Side-chain edits in an antibody Fv designed against an ArsR/SmtB family transcription factor

The target was an ArsR/SmtB family transcription factor from Bacillaceae, possibly a single domain of it.

Target sequence: MEQLKEAQLVFKALGEEKRVEIIRIVNAKREICIAELGPLVGMAQSRLSYHMKILLDTEIVRKEKRGTFSFYALNRDVLEAYLLSDTINHLLND

Starting Fv, numbered sequentially along each chain: VH: QVQLQQSGPGLVKPSQTLSLTCTVAGGSVSKSSTIWSWIRQPAGKGLEWIGRIFNSVITHYNPSLKSRVTISVDTSKNQFSLRLSSVTAEDTAVYYCARTGEDKDKLYPGMDVWGKGTTVTVSS VL: AIRMTQSPSSLSASVGDRVTITCQASQDIDYYLNWYQQKPGKAPKLLIYVADRLQTGVPSRFSGSGFGTDFTFTISSLQPEDIATYYCQQDFSKIRTFGQGTKLEIK

Computed backbone of the complex, before any changes:
């Protein structure tokens, strides 16, 4: 039951068009901080932080703190757990 | 600091099931986003990935072995296990367990923690 | 499954030499390639992840590069303790695969 709940949250996270745009940019950059990501997505930091929390809570994205900055990167293994590899490639690259 | 402690028999007869266990110390086998893996190595040969378990239930196996492999988690014992059925002499190898992904402050976890290995001989 | 081919399968070099090992993937794996060192009788040790990042505690003489299908592992100045077998491994796919290994010996 908890595993089904985790899958549901991942699919809900990917159901938002703006979060898909975020993960495409994060994947393309390998890793990125919020200050750089905001302008690329065209999103104010408060709105971006809301989406990033959902991506972090579902573990679609990982975070690493480097001094006072946080860097974010795609956790491809979460996507590989629930999606076909071809679907992931279309999701990230189309 | 997570450590992996391997156990299981070193000798298995042909056609039997090989059963190995890896006990997680200093962490939880149920940790989210953590991948628990099994790898083997025949004497003098390279590493062969056997399979993994993610989120206690989601498994992916080497296609060449998948009809014979089961990887499972026992949360009450803080362990994950490998079962390999119908063994032959070709399954004689050192078997390793490994962890991926438990360090949540790291963007790109690899297999960064390994057990010491268990030598398994398949012989009558 | 994604096939990983290492070259060479073995080599000998002198202390201080620059050593290069290559790994080729059968399909594009972006930067999802790791390098492991295995000394005789020991479990493998992660040296390099995501093609070019050093694992904590790994000496700076080790480096990696590549993207897509062609990857390179380099030891800038070989030391006696670097006698080992080196493996590449892709983690692009849920079905992980290793290269066949490269055995490195000191002349």
């Amino acid at each position: 039951m908890e595993q089904l709940k985790e899958a549901q949250l991942v699919f809900k996270a990917l159901g938002e068009e703006k979060r898909v745009e975020i993960i495409r940019i994060v994947n393309a950059k390998r890793e990125i901080c919020i200050a750089e990501l905001g302008p690329l997505v065209g999103m104010a930091q408060s709105r971006l932080s809301y989406h990033m929390k959902i991506l972090l809570d579902t573990e679609i994205v990982r975070k690493e703190k480097r001094g006072t900055f946080s860097f974010y990167a795609l956790n491809r293994d979460v996507l590989e757990a629930y999606l076909l590899s071809d679907t992931i490639n279309h999701l990230l690259n189309d | 600091q997570v450590q992996l402690q391997q156990s299981g028999p070193g000798l298995v007869k042909p056609s039997q099931t090989l059963s190995l266990t890896c006990t997680v110390a200093g962490g939880s086998v149920s940790k989210s986003s953590t991948i628990w893996s099994w790898i083997r190595q025949p004497a003098g040969k390279g590493l062969e990935w056997i399979g993994r378990i993610f989120n206690s239930v989601i498994t992916h196996y080497n296609p060449s072995l998948k009809s014979r492999v089961t990887i499972s988690v026992d949360t009450s014992k803080n362990q994950f296990s490998l079962r390999l059925s119908s063994v032959t002499a070709e399954d004689t190898a050192v078997y390793y367990c490994a962890r991926t992904g438990e360090d949540k402050d790291k963007l790109y976890p690899g297999m960064d923690v390994w057990g010491k290995g268990t030598t398994v001989t398949v012989s009558s | 499954a994604i096939r990983m081919t290492q070259s060479p399968s073995s080599l000998s070099a002198s202390v201080g030499d620059r050593v290069t090992i290559t790994c080729q993937a059968s399909q594009d794996i972006d930067y999802y390639l790791n390098w492991y060192q295995q000394k005789p009788g020991k479990a493998p040790k992660l040296l390099i992840y995501v093609a070019d990042r050093l694992q904590t505690g790994v000496p700076s003489r080790f480096s990696g590069s590549g993207f897509g299908t062609d990857f390179t592992f380099t030891i800038s100045s070989l030391q006696p303790e670097d006698i080992a077998t080196y493996y590449c491994q892709q983690d692009f796919s849920k079905i992980r695969t290793f290269g066949q290994g490269t055995k490195l010996e000191i002349k």

All structures and binding effects described here were computed rather than measured, and may be mistaken.

The first design combined VL D52→N and VL F92→L and gave a large predicted loss against the starting Fv, the initial baseline. D52 had formed a salt bridge with target R30, while F92 had rested against target R76 and hydrogen-bonded to it through the backbone. No reliable binding pose emerged. Either the lost charge or the lost ring could have been responsible.

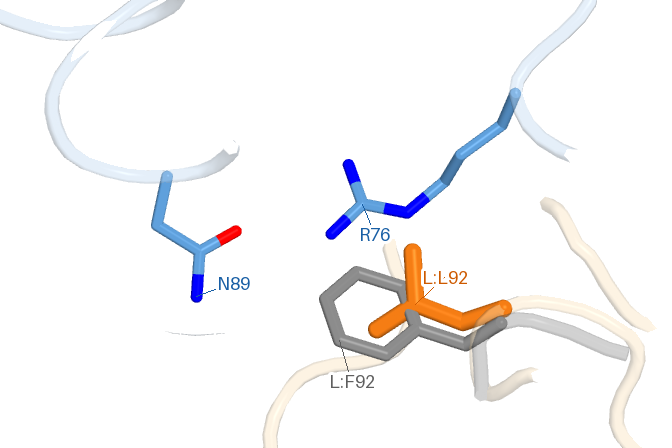
VL F92→L near target R76 and N89, with the old side chain gray, the new one orange and target residues blue. Each close-up shows one of several predicted models, with close polar atoms joined by dashes; the text follows the consensus of the predictions, so the two can differ.

VH G101→I with VH L107→R brought a large predicted loss. In CDR-H3, G101 had only grazed target R62, but L107 had lain against target E31, R62, K63, E64, F71, Y72 and A73, mostly strand residues. The complex could not be modelled with confidence, perhaps because arginine fitted that site poorly or isoleucine crowded the loop.

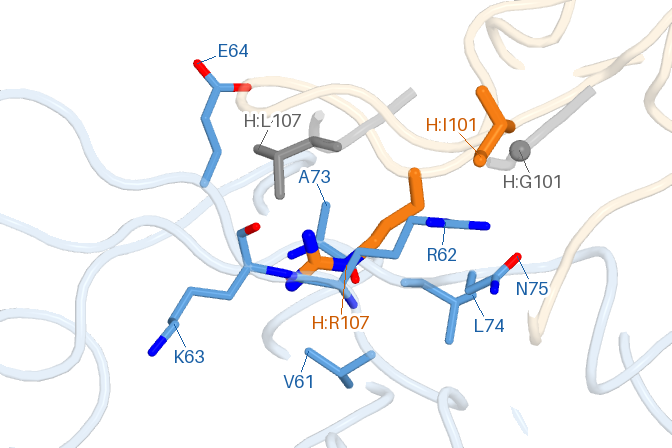
VH L107→R and G101→I laid onto the baseline pose, near target R62, K63, E64 and A73.

A large predicted loss followed VH L107→F. Phenylalanine kept most of leucine's neighbors but lost target Y72 and the backbone hydrogen bond to target E64, and VH P109 left target R62. The bulkier ring probably displaced the loop, suggesting that shape mattered as well as hydrophobicity.

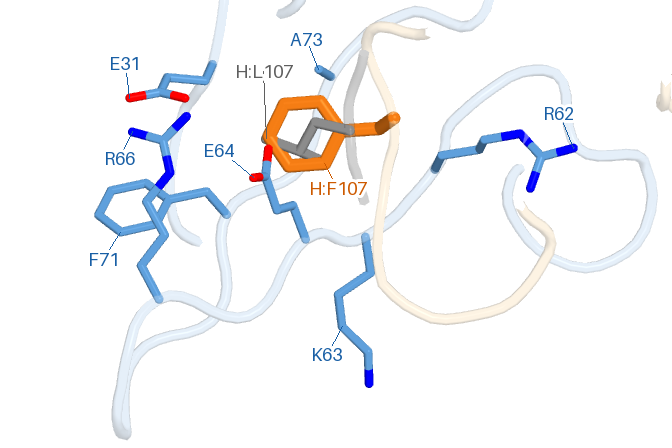
VH L107→F among target E31, R62, E64, F71 and A73.

VL K94→L produced a large predicted loss. This CDR-L3 lysine had made a salt bridge with target E80 and hydrogen bonds to the backbone of target E80 and L83. Leucine's side chain could supply neither, which may explain why no dependable pose was found.

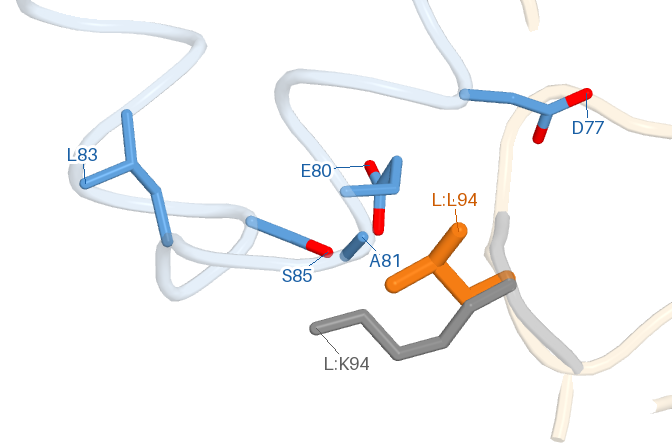
VL K94→L laid onto the baseline pose, beside target E80 and L83.

VH F54→M with VH I58→L left predicted binding essentially unchanged, and the baseline was retained. In CDR-H2, F54 had covered target V78, A81 and Y82, and I58 the last two. Methionine reached only V78 and leucine only Y82, so this helical patch seemed to tolerate sparser hydrophobic packing.

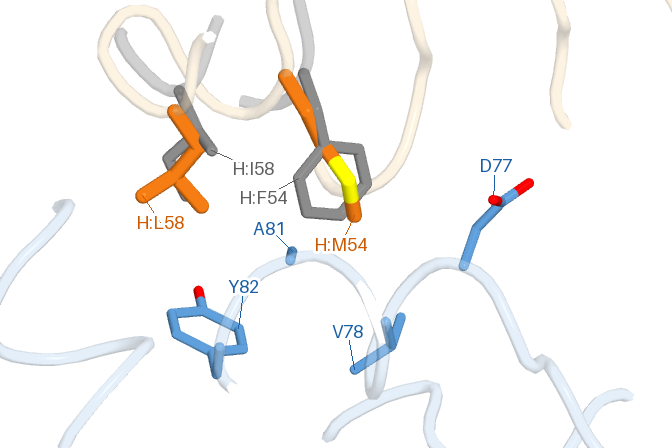
VH F54→M and I58→L facing target V78, A81 and Y82.

For VL F92→Y, the result was a predicted loss. Tyrosine preserved both the packing and the backbone hydrogen bond with target R76, and added a hydrogen bond to target N89. These contacts did not explain the loss, although a hydroxyl can cost more to strip of water than its new bond repays.

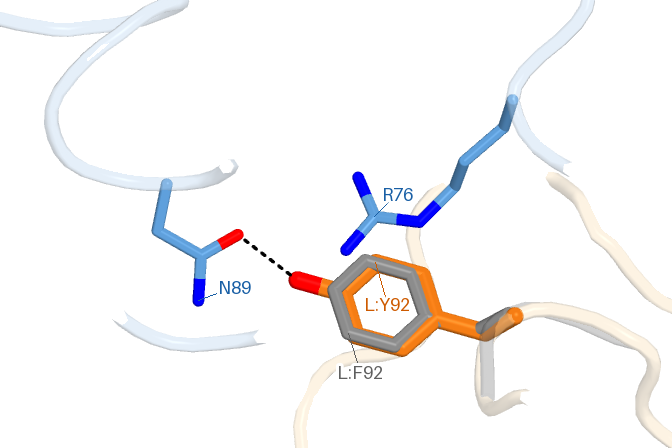
VL F92→Y with target R76 and N89.

VL Y31→W gave a predicted gain and became the baseline. Both rings lay against target R30, but the broader indole in CDR-L1 may have offered the arginine a better surface. VH Y108 now also packed against R30, and VH L107 gained a backbone hydrogen bond to target R62, while VL V50 lost its own to R30.

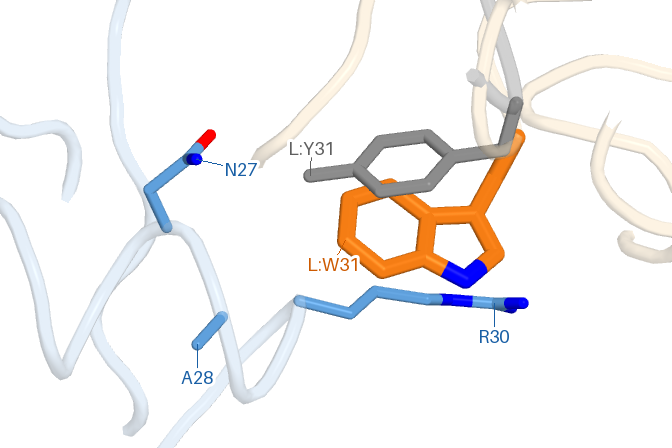
VL Y31→W beside target N27, A28 and R30.

Pairing VL W31→D with VL F92→P caused a large predicted loss. The rings against target R30 and R76 were both removed, and no convincing pose remained. Aspartate's charge might have suited an arginine, but any benefit could not be separated from the effect of proline, which constrains the backbone.

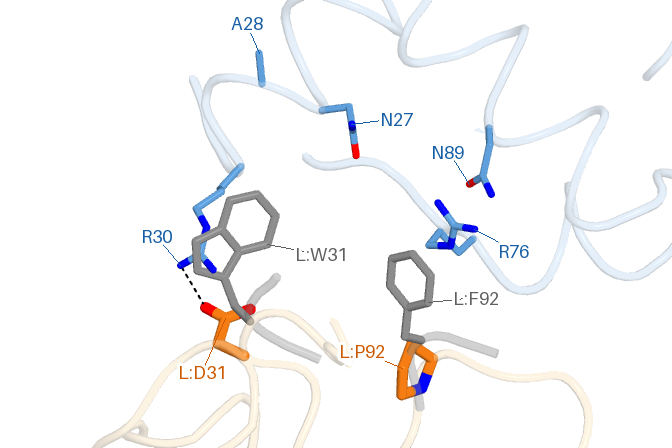
VL W31→D and F92→P near target R30 and R76.

VH L107→G and VH Y108→G together led to a large predicted loss. Besides leucine's extensive packing, the design gave up tyrosine's contacts with target R30 and A73, including a hydrogen bond to the R30 backbone. Its pose was uncertain, plausibly because two glycines left CDR-H3 flexible and with little surface to offer.

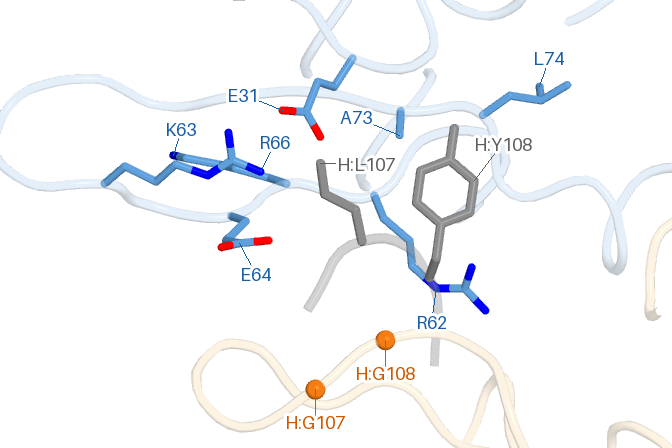
VH L107→G and Y108→G laid onto the baseline pose, near target E31, R62, E64 and A73.

With VL Y32→F came a large predicted loss. The ring still lay against target R76, yet VL K94 lost its salt bridge and backbone-directed hydrogen bond with target E80, and VH L107 its hydrogen bond to target R62. The hydroxyl may have helped position the Fv indirectly, though the local contacts did not show how.

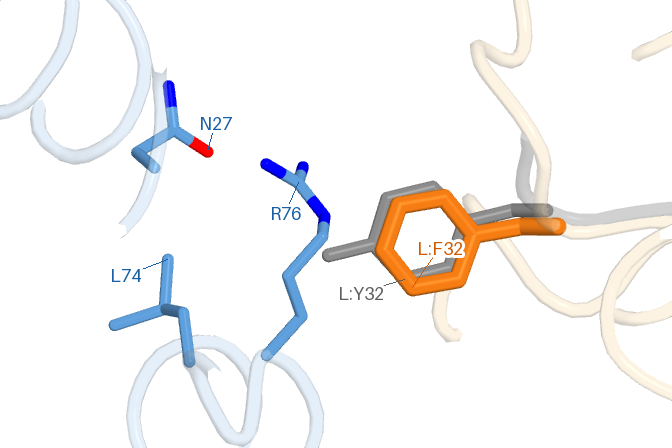
VL Y32→F near target N27, L74 and R76.

The combination of VL W31→N and VL F92→L registered a large predicted loss. Smaller, nonaromatic side chains replaced the rings on target R30 and R76, and the Fv could not be placed reliably. This was consistent with those arginines favoring flat partners, without isolating either edit.

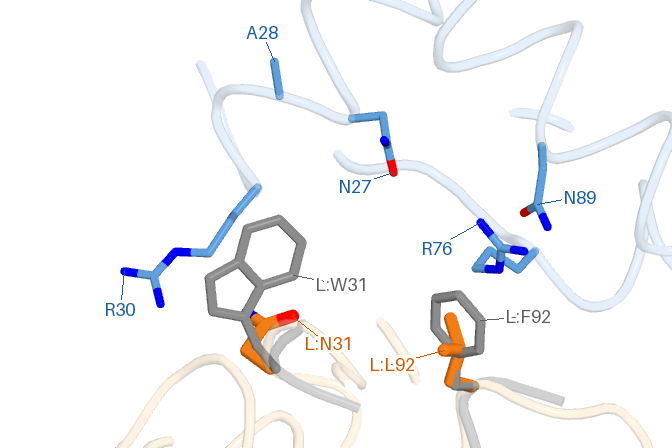
VL W31→N and F92→L near target R30 and R76.

VL R53→G with VL F92→H resulted in a large predicted loss. In CDR-L2, R53 had formed a salt bridge with target E31 despite lying near the like charges of target R30 and R66, whereas glycine scarcely reached R30. Histidine kept phenylalanine's contacts with target R76. The missing salt bridge, the more polar ring or both may have contributed.

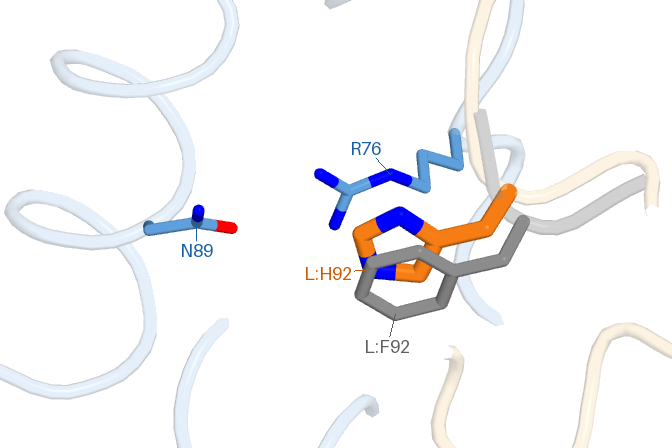
VL F92→H with target R76 and N89.

VH Y108→N yielded a predicted loss. Tyrosine's contacts with target R30 and A73 gave way to a hydrogen bond to the backbone of target L74. VH S33 gained contacts with target E59 and R62, but VH P109's packing and VH L107's hydrogen bond at R62 disappeared. The small amide apparently could not replace the ring's support for the loop.

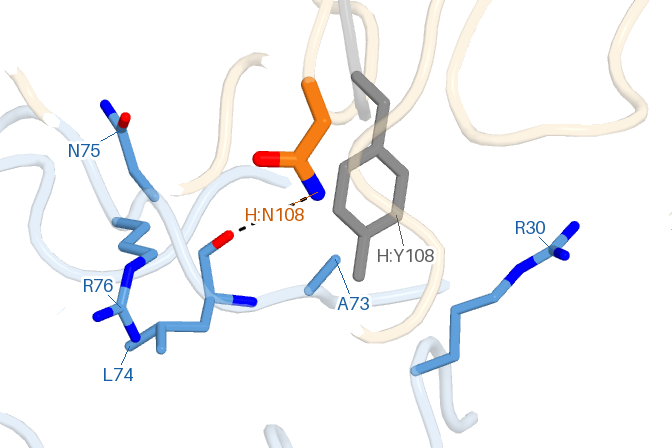
VH Y108→N near target R30, A73 and L74.

VH S32→R and VL D91→S delivered a predicted gain, and both entered the baseline. In CDR-H1, serine had hydrogen-bonded to target E59. Arginine packed against E59, formed a salt bridge with it and reached the backbone of target D57, a plausible match for this acidic patch. VL position 91 made no persistent target contact before or after, but an indirect contribution remained possible.

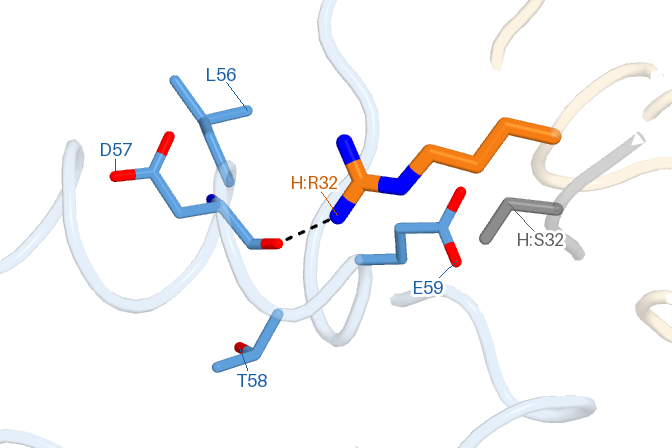
VH S32→R beside target D57 and E59.

After VH F54→I, predicted binding was about level, and the edit was not kept. Packing on target V78 and A81 shrank to a glancing contact with target D77. VH N55 gained a hydrogen bond to target E6, while VL K94 lost its salt bridge with target E80 and its bonds to the E80 and L83 backbone. The contacts did not explain the tolerance, but the ring again seemed dispensable.

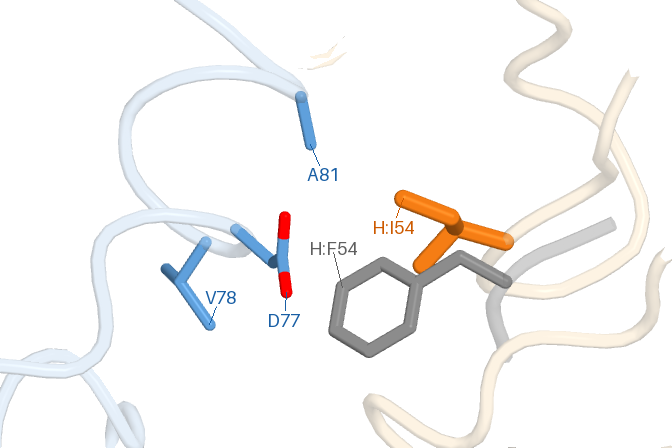
VH F54→I near target D77, V78 and A81.

VH I35→V plus VL R53→N showed a large predicted loss. Valine hardly reached target D77, against which isoleucine had packed. Asparagine gave up the salt bridge to target E31 and only brushed target R30, where VL V50 traded packing for a backbone hydrogen bond. Losing the E31 pairing may have outweighed any relief of charge repulsion, though the shorter valine could also have mattered.

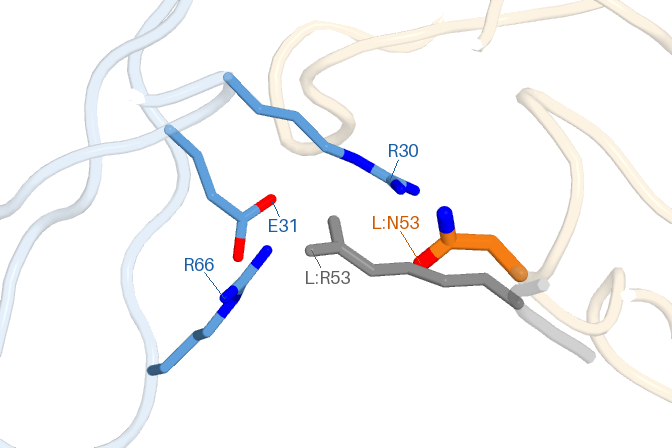
VL R53→N near target R30, E31 and R66.

A predicted gain accompanied VH G110→V with VL V50→M, and both were carried forward. VH position 110 had no lasting target contact in either form. At VL position 50, packing on target R30 became a backbone hydrogen bond. VH Y108 switched from R30 to a hydrogen bond with target E31, VH K106 and N55 bonded to target R62 and E6 respectively, and VH L107 ceased packing on R62. The loops may have settled differently, but neither edit could be credited alone.

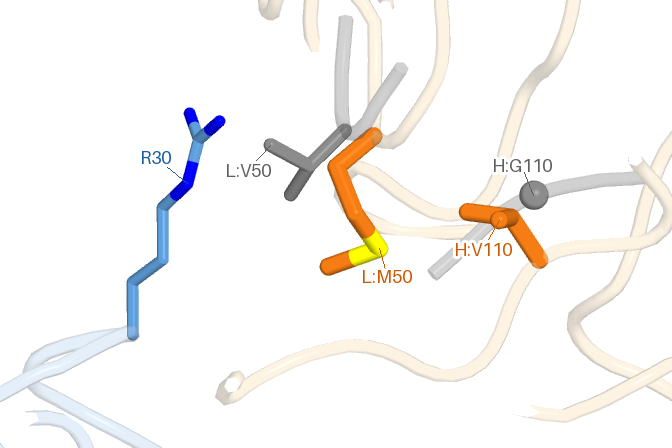
VL V50→M and VH G110→V, shown with target R30.

VH R32→A with VL R53→K made no appreciable predicted difference, so the baseline stood. Alanine lost arginine's salt bridges to target E6 and E59 and its bond to the target D57 backbone, while VH S33 picked up packing on E59. Lysine preserved the salt bridge with target E31. This suggested that lysine could serve there and that R32 was less essential than its contacts implied.

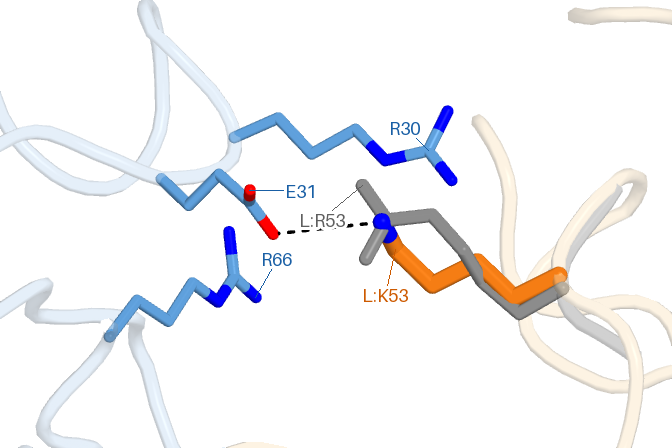
VL R53→K among target R30, E31 and R66.

The best design carried VH S32→R and G110→V with VL Y31→W, V50→M and D91→S. It had a confidently modelled interface and a large predicted gain over the starting Fv.

Final Fv: VH: QVQLQQSGPGLVKPSQTLSLTCTVAGGSVSKRSTIWSWIRQPAGKGLEWIGRIFNSVITHYNPSLKSRVTISVDTSKNQFSLRLSSVTAEDTAVYYCARTGEDKDKLYPVMDVWGKGTTVTVSS VL: AIRMTQSPSSLSASVGDRVTITCQASQDIDWYLNWYQQKPGKAPKLLIYMADRLQTGVPSRFSGSGFGTDFTFTISSLQPEDIATYYCQQSFSKIRTFGQGTKLEIK

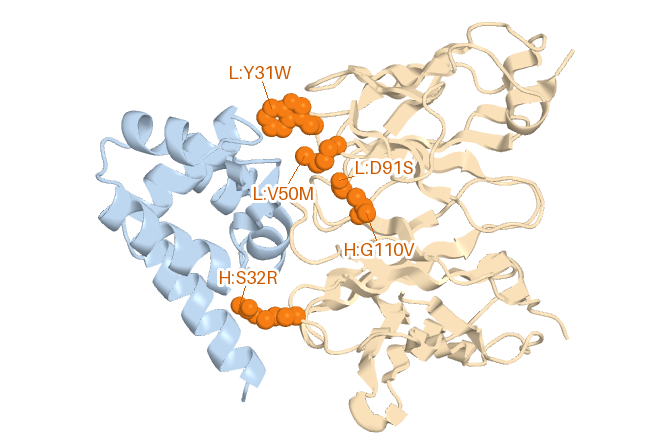
The final complex, with the target pale blue, the Fv pale orange and side chains that differ from the start as orange spheres.

Overall, the predictions favored leucine at VH 107 against the target strands, with tyrosine beside it at VH 108. They favored specific rings on two target arginines: tryptophan at VL 31 on R30, and tyrosine at VL 32 and phenylalanine at VL 92 on R76. Lysine at VL 94 suited target E80 and the nearby backbone. Paired edits gave weaker support for a positive charge at VL 53 facing target E31 and an acid at VL 52 facing target R30. Hydrophobic substitutions at VH 54 and 58 were tolerated, and arginine at VH 32 appeared optional. The predictions argued against enlarging VH L107, shrinking VH Y108, removing those charges, or assuming that phenylalanine and tyrosine were interchangeable beside target R76.